The target was a plasmid stabilization protein from Streptomyces.

Target sequence: MTWQVVWEPAALNAAVGHLKGDPHSVDALLRAADQLAENERPEGSRAWGAEHRRLHHGPWRILYRVDPDTRTVHIEHVGRTGA

Starting minibinder: MNLSKKQEKELRKLAKKVIKELGLSPELAELLKLSVEAIINFGEGIGYIKRILEDYPNYEKILEEFKKIINQ

Here is the predicted structure of the unmutated complex.
Amino acid sequence: MTWQVVWEPAALNAAVGHLKGDPHSVDALLRAADQLAENERPEGSRAWGAEHRRLHHGPWRILYRVDPDTRTVHIEHVGRTGA
Amino acid sequence: MNLSKKQEKELRKLAKKVIKELGLSPELAELLKLSVEAIINFGEGIGYIKRILEDYPNYEKILEEFKKIINQ
């Protein structure tokens, strides 16, 4: 079953903001987010309250909300370690 | 912002055209498509498109094409 992945503006702005400084890292972030379409609980993710999970992938931490009613993952925040 | 289905389709088509014409890398292409979805879903994305394309010649003309579709 495939989940719809929707990027909230704040998360997208953060990803675009890293584009010039570290394009390889941004590519890795996008691939990590794409895996959520196939598995909303991938390896490296942990529950963060009732509706949220956090995914750690390389230098990235992704906060997302899982909405089973619409089968949608909402990427709400992304951040880098040591940024 | 409430875009018509025609406007949504035109925005996505323009993004694909830009990706092909500029030869955008996979990450730039994906970010451009996500920025269009942000316009459609949240009414916000022109600034992201500018940041993605700002080092390309004629990017301002491309931005105006996106704005024209939004303002139809």
């Amino acid at each position: 079953m495939t989940w719809q992945v929707v990027w909230e503006p704040a998360a997208l702005n953060a990803a675009v903001g890293h584009l010039k400084g570290d394009p390889h890292s941004v590519d890795a972030l996008l691939r990590a987010a794409d895996q959520l379409a196939e598995n909303e609980r991938p390896e490296g993710s942990r529950a963060w309250g009732a509706e949220h999970r956090r995914l750690h992938h390389g230098p990235w931490r992704i906060l997302y909300r899982v909405d089973p009613d619409t089968r949608t993952v909402h990427i709400e925040h992304v951040g880098r370690t040591g940024a | 912002m409430n875009l018509s289905k025609k406007q949504e389709k035109e925005l996505r088509k323009l993004a694909k055209k830009v990706i092909k014409e500029l030869g955008l890398s996979p990450e730039l292409a994906e970010l451009l498509k996500l920025s269009v979805e942000a316009i459609i879903n949240f009414g916000e994305g022109i600034g992201y498109i500018k940041r993605i394309l700002e080092d390309y010649p004629n990017y301002e003309k491309i931005l105006e094409e996106f704005k024209k579709i939004i303002n139809q």

All structures and effects on binding described here were computed, and none has been tested by experiment.

## Step 1: Leu31→Ile

Within the binder, the Leu31→Ile mutation decreased the predicted affinity for the target. Leu31, in helix 2, had rested against the target's Val16, Leu19 and Leu30, whereas the variant could not be placed reliably. Isoleucine is just as hydrophobic but branches closer to the backbone, a shape that may have suited this patch less well. Leucine was retained.

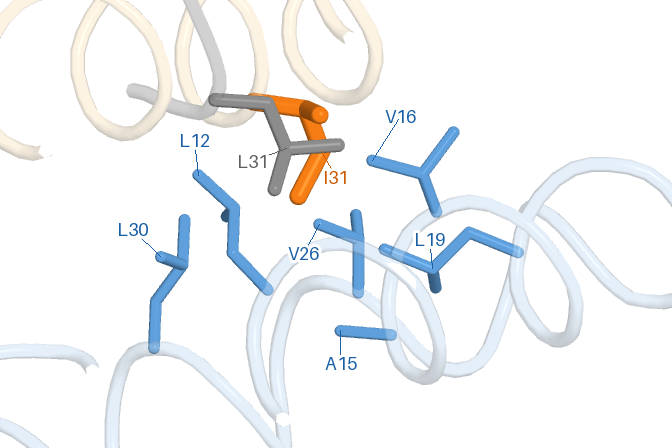
Binder Leu31→Ile, with the old side chain in gray, the new one in orange, and target Leu12, Ala15, Val16, Leu19, Val26 and Leu30 in blue. In every panel, a dashed line is a polar contact in that particular model; the text goes by what most predictions agree on, which may be fewer bonds.

## Step 2: Glu44→Met

Against the best design so far, the Glu44→Met variant lost on predicted affinity. Glu44 lay in a binder loop, touching the target's Pro9. Methionine might seem a natural partner for a nonpolar proline ring, but the modeled complex was too uncertain to explain the result, and the mutation was dropped.

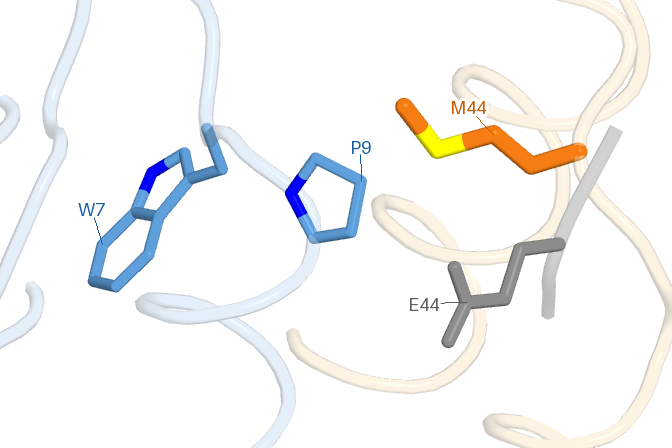
Binder Glu44→Met beside target Trp7 and Pro9.

## Step 3: Leu34→Asp

For Leu34→Asp, the computed verdict was a loss. Leu34, in binder helix 2, had contacted the target's Trp7 and Leu12, and no dependable binding arrangement emerged with aspartate. Burying a carboxylate against nonpolar side chains strips away its water without supplying a partner, a likely cost here. Leu34 stayed.

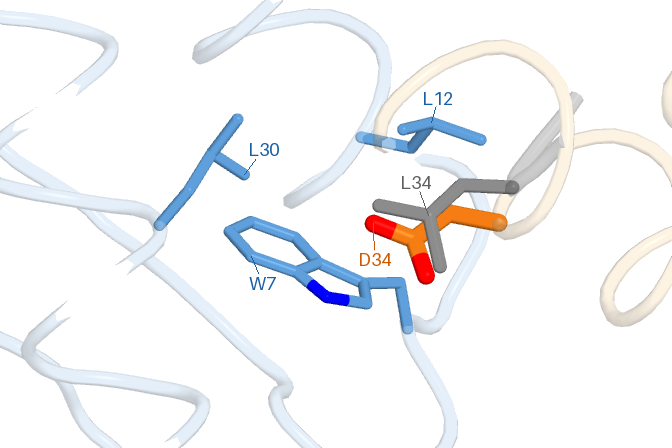
Binder Leu34→Asp with target Trp7, Leu12 and Leu30.

## Step 4: Ser35→Ala and Phe42→Asp

The variant carrying Ser35→Ala and Phe42→Asp was expected to bind more weakly than the best design so far. In binder helix 2, Ser35 had only grazed the target's Leu12, while Phe42 had covered its Val6, Glu8 and Pro9. The variant's position was uncertain. Replacing an aromatic ring with a negative charge near Glu8 was a plausible cause, but the mutations were not tested separately. Neither was kept.

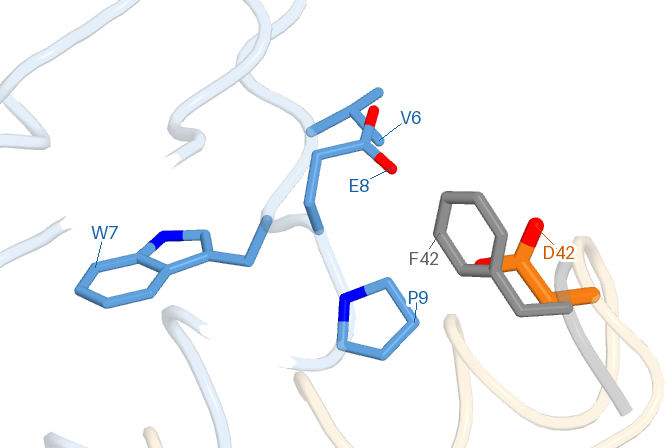
Binder Phe42→Asp with target Val6, Trp7, Glu8 and Pro9.

## Step 5: Leu31→Phe and Glu44→Leu

With Leu31→Phe and Glu44→Leu, the design was predicted to be a weaker binder than the best so far. The pair altered both the helix 2 contact with target Val16, Leu19 and Leu30 and the loop contact with target Pro9. No trustworthy complex resulted, so the new contacts were unknown, and the loss could not be assigned to either mutation. Both were discarded.

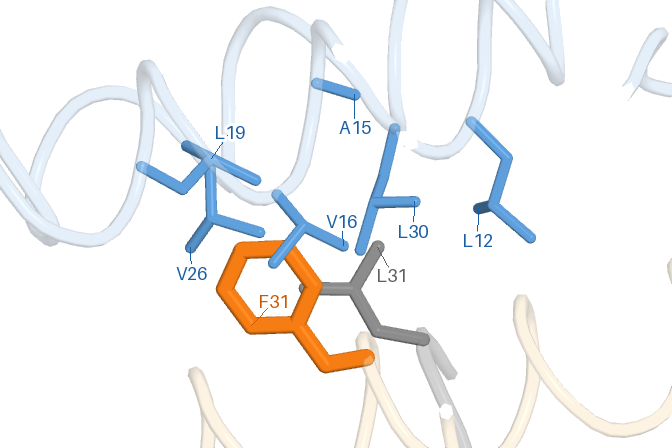
Binder Leu31→Phe among target Leu12, Ala15, Val16, Leu19, Val26 and Leu30.

## Step 6: Asp55→Tyr

When the binder took on Asp55→Tyr, the modeled result was a loss of binding. Asp55, in a binder loop, had formed a salt bridge with the target's Lys20. The variant had no well-defined placement, but a neutral tyrosine cannot supply that charge pairing, which probably contributed. Aspartate remained.

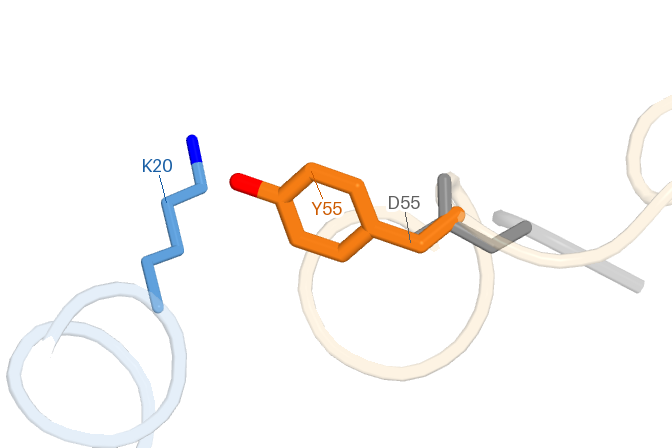
Binder Asp55→Tyr beside target Lys20.

## Step 7: Ser35→Asp

The Ser35→Asp mutation in helix 2 lowered the binder's predicted affinity. Serine had made only glancing contact with the target's Leu12, and the contacts of aspartate could not be established. A larger, charged group may have been hard to accommodate so near a hydrophobic residue. The mutation was set aside.

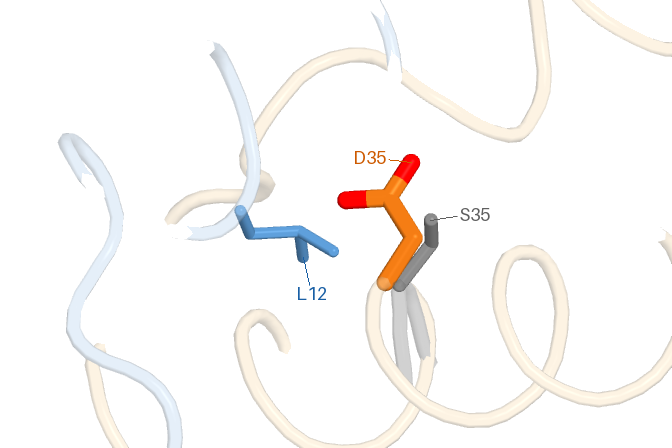
Binder Ser35→Asp near target Leu12, with the variant superimposed on the earlier design's pose.

## Step 8: Glu44→Lys and Arg51→Tyr

The combination of Glu44→Lys and Arg51→Tyr lost to the best design so far on computed affinity. The binder's loop residue Glu44 had touched target Pro9, and Arg51, in helix 3, had leaned on target Val16. One mutation reversed a charge and the other exchanged a flexible, charged chain for a ring. Without a reliable complex the cause remained unclear, and the starting design still stood.

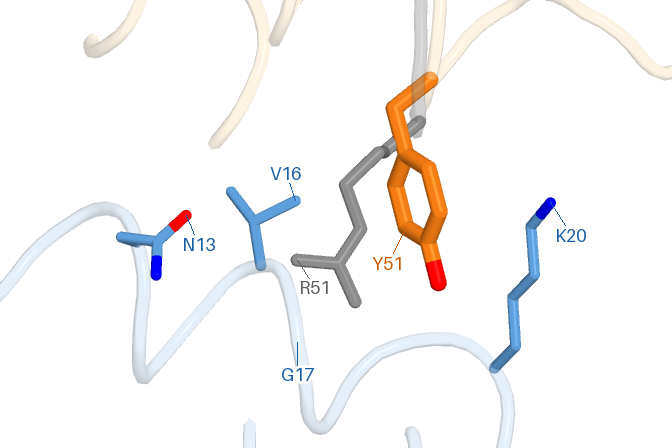
Binder Arg51→Tyr with target Asn13, Val16, Gly17 and Lys20.

## Step 9: Tyr48→Ala

For Tyr48→Ala, the computed verdict was a large gain. Tyr48, in binder helix 3, had made a hydrogen bond to the backbone of target Pro9 and lain against Leu12 and Asn13. Alanine kept only the Leu12 contact. Elsewhere, binder Glu30 gained a salt bridge with target Arg31, and binder Leu34 lost touch with target Leu12.

Giving up a hydrogen bond would not ordinarily help. The changes along helix 2 suggested that the bulky tyrosine had kept the binder from settling into a better position. Ala48 was carried forward.

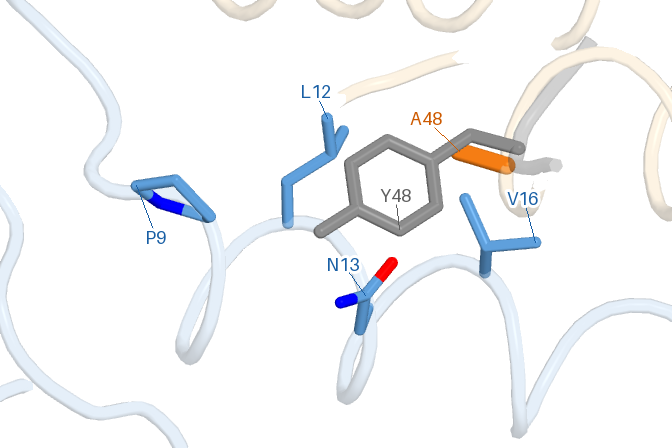
Binder Tyr48→Ala with target Pro9, Leu12, Asn13 and Val16.

## Step 10: Glu30→Leu

The Glu30→Leu variant was expected to bind less tightly than the best design so far. Glu30, in binder helix 2, had touched the target's Leu30 and paired with its Arg31, although it also lay near the negatively charged Asp34. Leucine preserved only the contact with target Leu30. Relief from repulsion apparently did not make up for having no charge to pair with either neighbor, and the mutation was not kept.

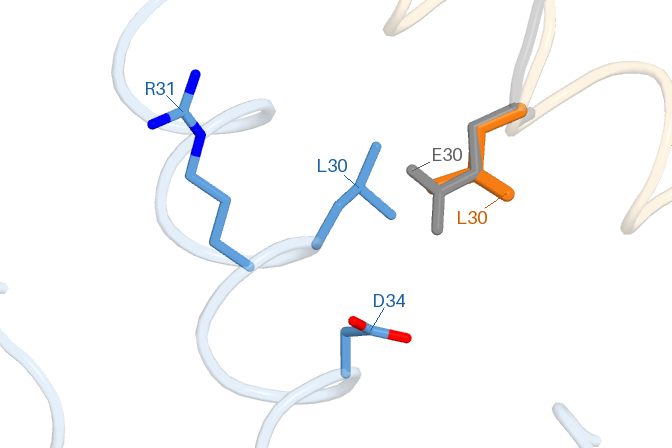
Binder Glu30→Leu with target Leu30, Arg31 and Asp34.

## Step 11: Leu31→Trp

With Leu31→Trp, the design was predicted to be a stronger binder than the best so far. Like leucine, tryptophan contacted the target's Val16 and Leu30. It gave up Leu19 but reached Trp7, Leu12, Ala15 and Val26. The broad indole ring probably filled this hydrophobic surface more completely, enough to outweigh the accompanying loss of the salt bridge between binder Glu30 and target Arg31. Trp31 joined Ala48 in the design.

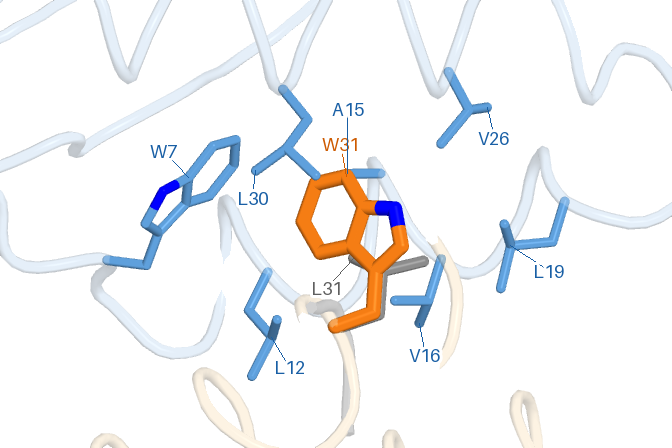
Binder Leu31→Trp among target Trp7, Leu12, Ala15, Val16, Leu19, Val26 and Leu30.

## Step 12: Glu27→Ile and Glu30→Lys

When the binder took on Glu27→Ile and Glu30→Lys, the result was a large improvement in modeled binding. Both helix 2 glutamates had faced acidic target residues, Glu27 near Asp27 and Glu30 near Asp34. Ile27 still touched target Asp27 but carried no charge. Lys30 maintained the contact with target Leu30 and formed a salt bridge with Asp34.

The pair thus appeared to remove repulsion at one site and turn it into attraction at the other, although the share due to each was unknown. Both were carried forward.

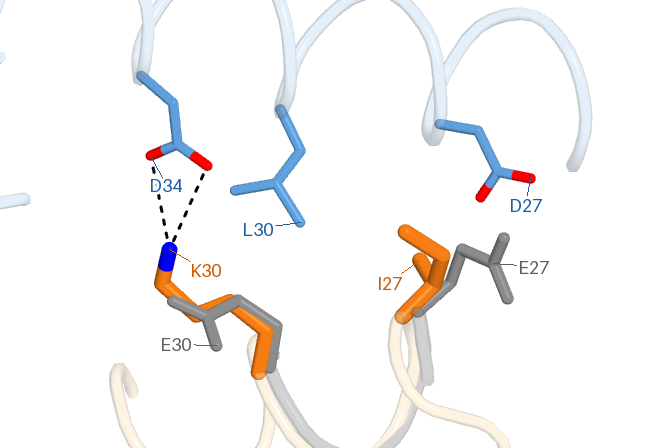
Binder Glu27→Ile and Glu30→Lys with target Asp27, Leu30 and Asp34.

## Step 13: Ile27→Val and Ile52→Met

Together, Ile27→Val and Ile52→Met sharply decreased the binder's predicted affinity. The shorter valine still met the target's Asp27. In helix 3, Ile52 had contacted target Val16, whereas methionine lay against target Leu19, and binder Leu28 lost its own contact with that leucine. Methionine may have displaced a useful neighbor, but a cost from trimming position 27 could not be excluded. Both isoleucines stayed.

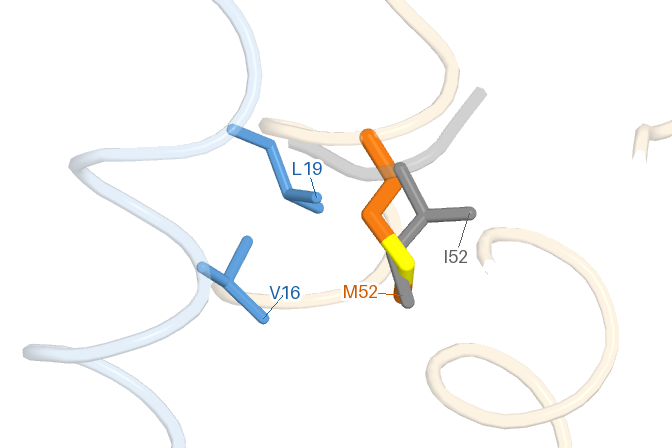
Binder Ile52→Met with target Val16 and Leu19.

## Step 14: Ile27→Phe

Against the best design so far, the Ile27→Phe variant fell behind on predicted affinity. Isoleucine had touched only the target's Asp27, while phenylalanine also reached Leu19, Val26 and Leu30. These added contacts did not explain the loss, though the ring may have crowded a surface already partly occupied by binder Trp31. Ile27 was retained.

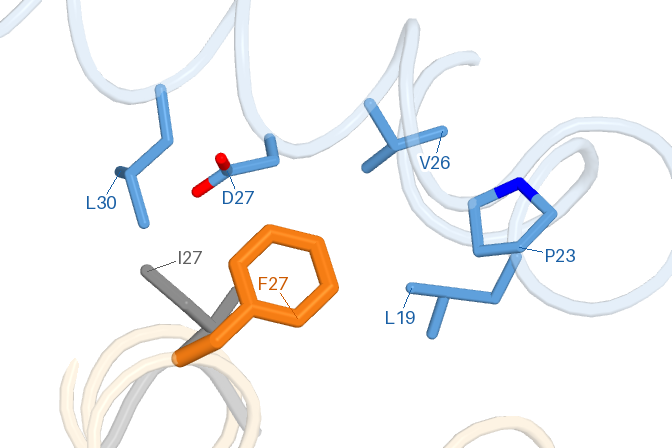
Binder Ile27→Phe with target Leu19, Pro23, Val26, Asp27 and Leu30.

## Step 15: Glu54→Arg

For Glu54→Arg, the computed verdict was a large loss. Glu54, in binder helix 3, had formed a salt bridge with the target's Lys20, and arginine put a positive charge beside that same lysine. The exchange of attraction for repulsion most likely accounted for the drop. Glutamate was kept.

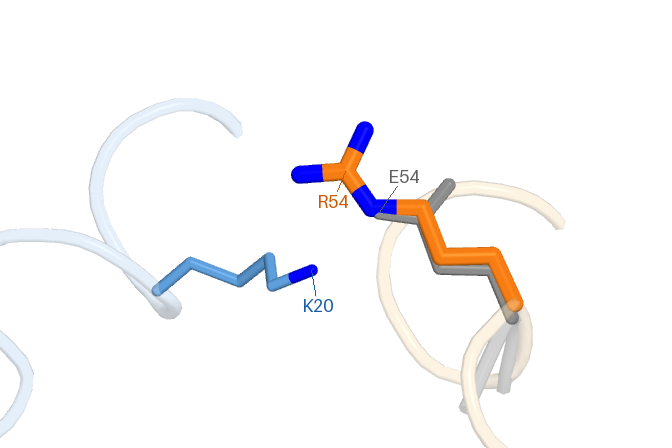
Binder Glu54→Arg beside target Lys20.

## Step 16: Trp31→Leu and Phe42→Gln

The variant combining Trp31→Leu and Phe42→Gln was expected to bind more weakly than the best design so far. Leucine regained the target's Leu19 and held Val16 and Leu30, but no longer reached Trp7, Leu12, Ala15 or Val26. Glutamine touched target Pro9 while losing Val6 and Glu8. The decline agreed with step 11, where tryptophan had outperformed leucine, so any separate cost of Gln42 remained uncertain. Neither mutation was adopted.

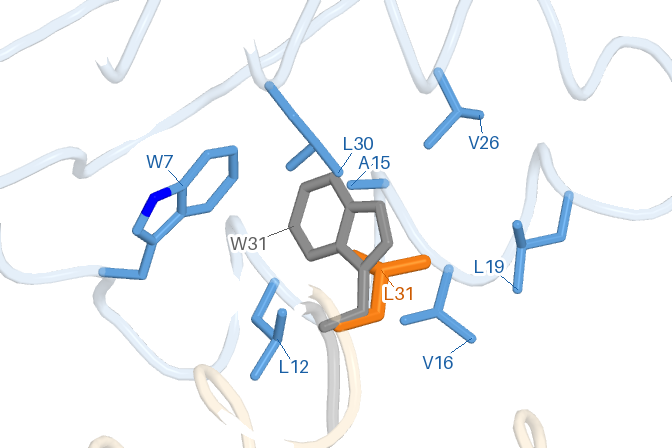
Binder Trp31→Leu among target Trp7, Leu12, Ala15, Val16, Leu19, Val26 and Leu30.

## The resulting design

The best design overall was that of step 12, which carried Glu27→Ile, Glu30→Lys, Leu31→Trp and Tyr48→Ala. It was predicted to bind far better than the starting design, and its interface was modeled with confidence.

Final sequence: MNLSKKQEKELRKLAKKVIKELGLSPILAKWLKLSVEAIINFGEGIGAIKRILEDYPNYEKILEEFKKIINQ

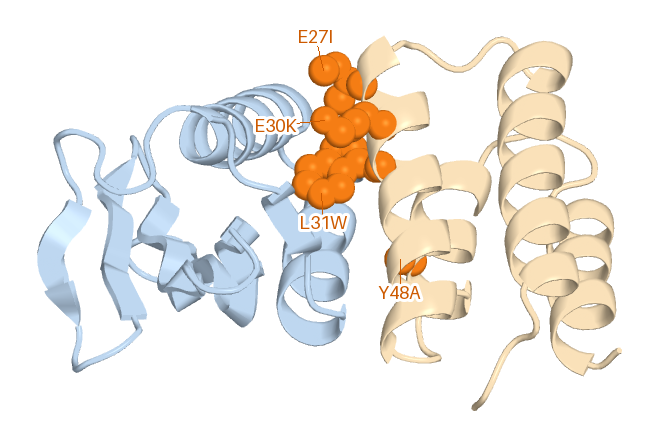
The whole final complex, with the target in pale blue, the binder in pale orange and the side chains that differ from the start as orange spheres.

## What the target wants from a binder

The predictions favored a hydrophobic center built on binder helix 2. Tryptophan at position 31 spanned the target's Trp7, Leu12, Ala15, Val16, Val26 and Leu30. Around it, binder Leu28 met target Leu19, Leu34 met Trp7, and Phe42 covered Val6, Glu8 and Pro9, with the loop residue Glu44 also touching Pro9. In helix 3, a small alanine was strongly preferred to tyrosine at position 48, opposite target Leu12, while Arg51 and Ile52 rested on target Val16.

Around this center, the predictions favored complementary charge: acidic side chains at binder positions 54 and 55 for the target's Lys20, and the combination of lysine at 30 and an uncharged isoleucine at 27 opposite the target's Asp34 and Asp27.

They disfavored a positive charge beside target Lys20, aspartate at binder positions 34 and 35, leucine at 30, isoleucine at 31, methionine at 44 and phenylalanine at 27. Replacements of Phe42 and Ile52 also fared worse, though only ever in company with another mutation. Added bulk was favored only where it appeared to fit, as with tryptophan at 31, and a longer list of contacts did not by itself mean tighter predicted binding.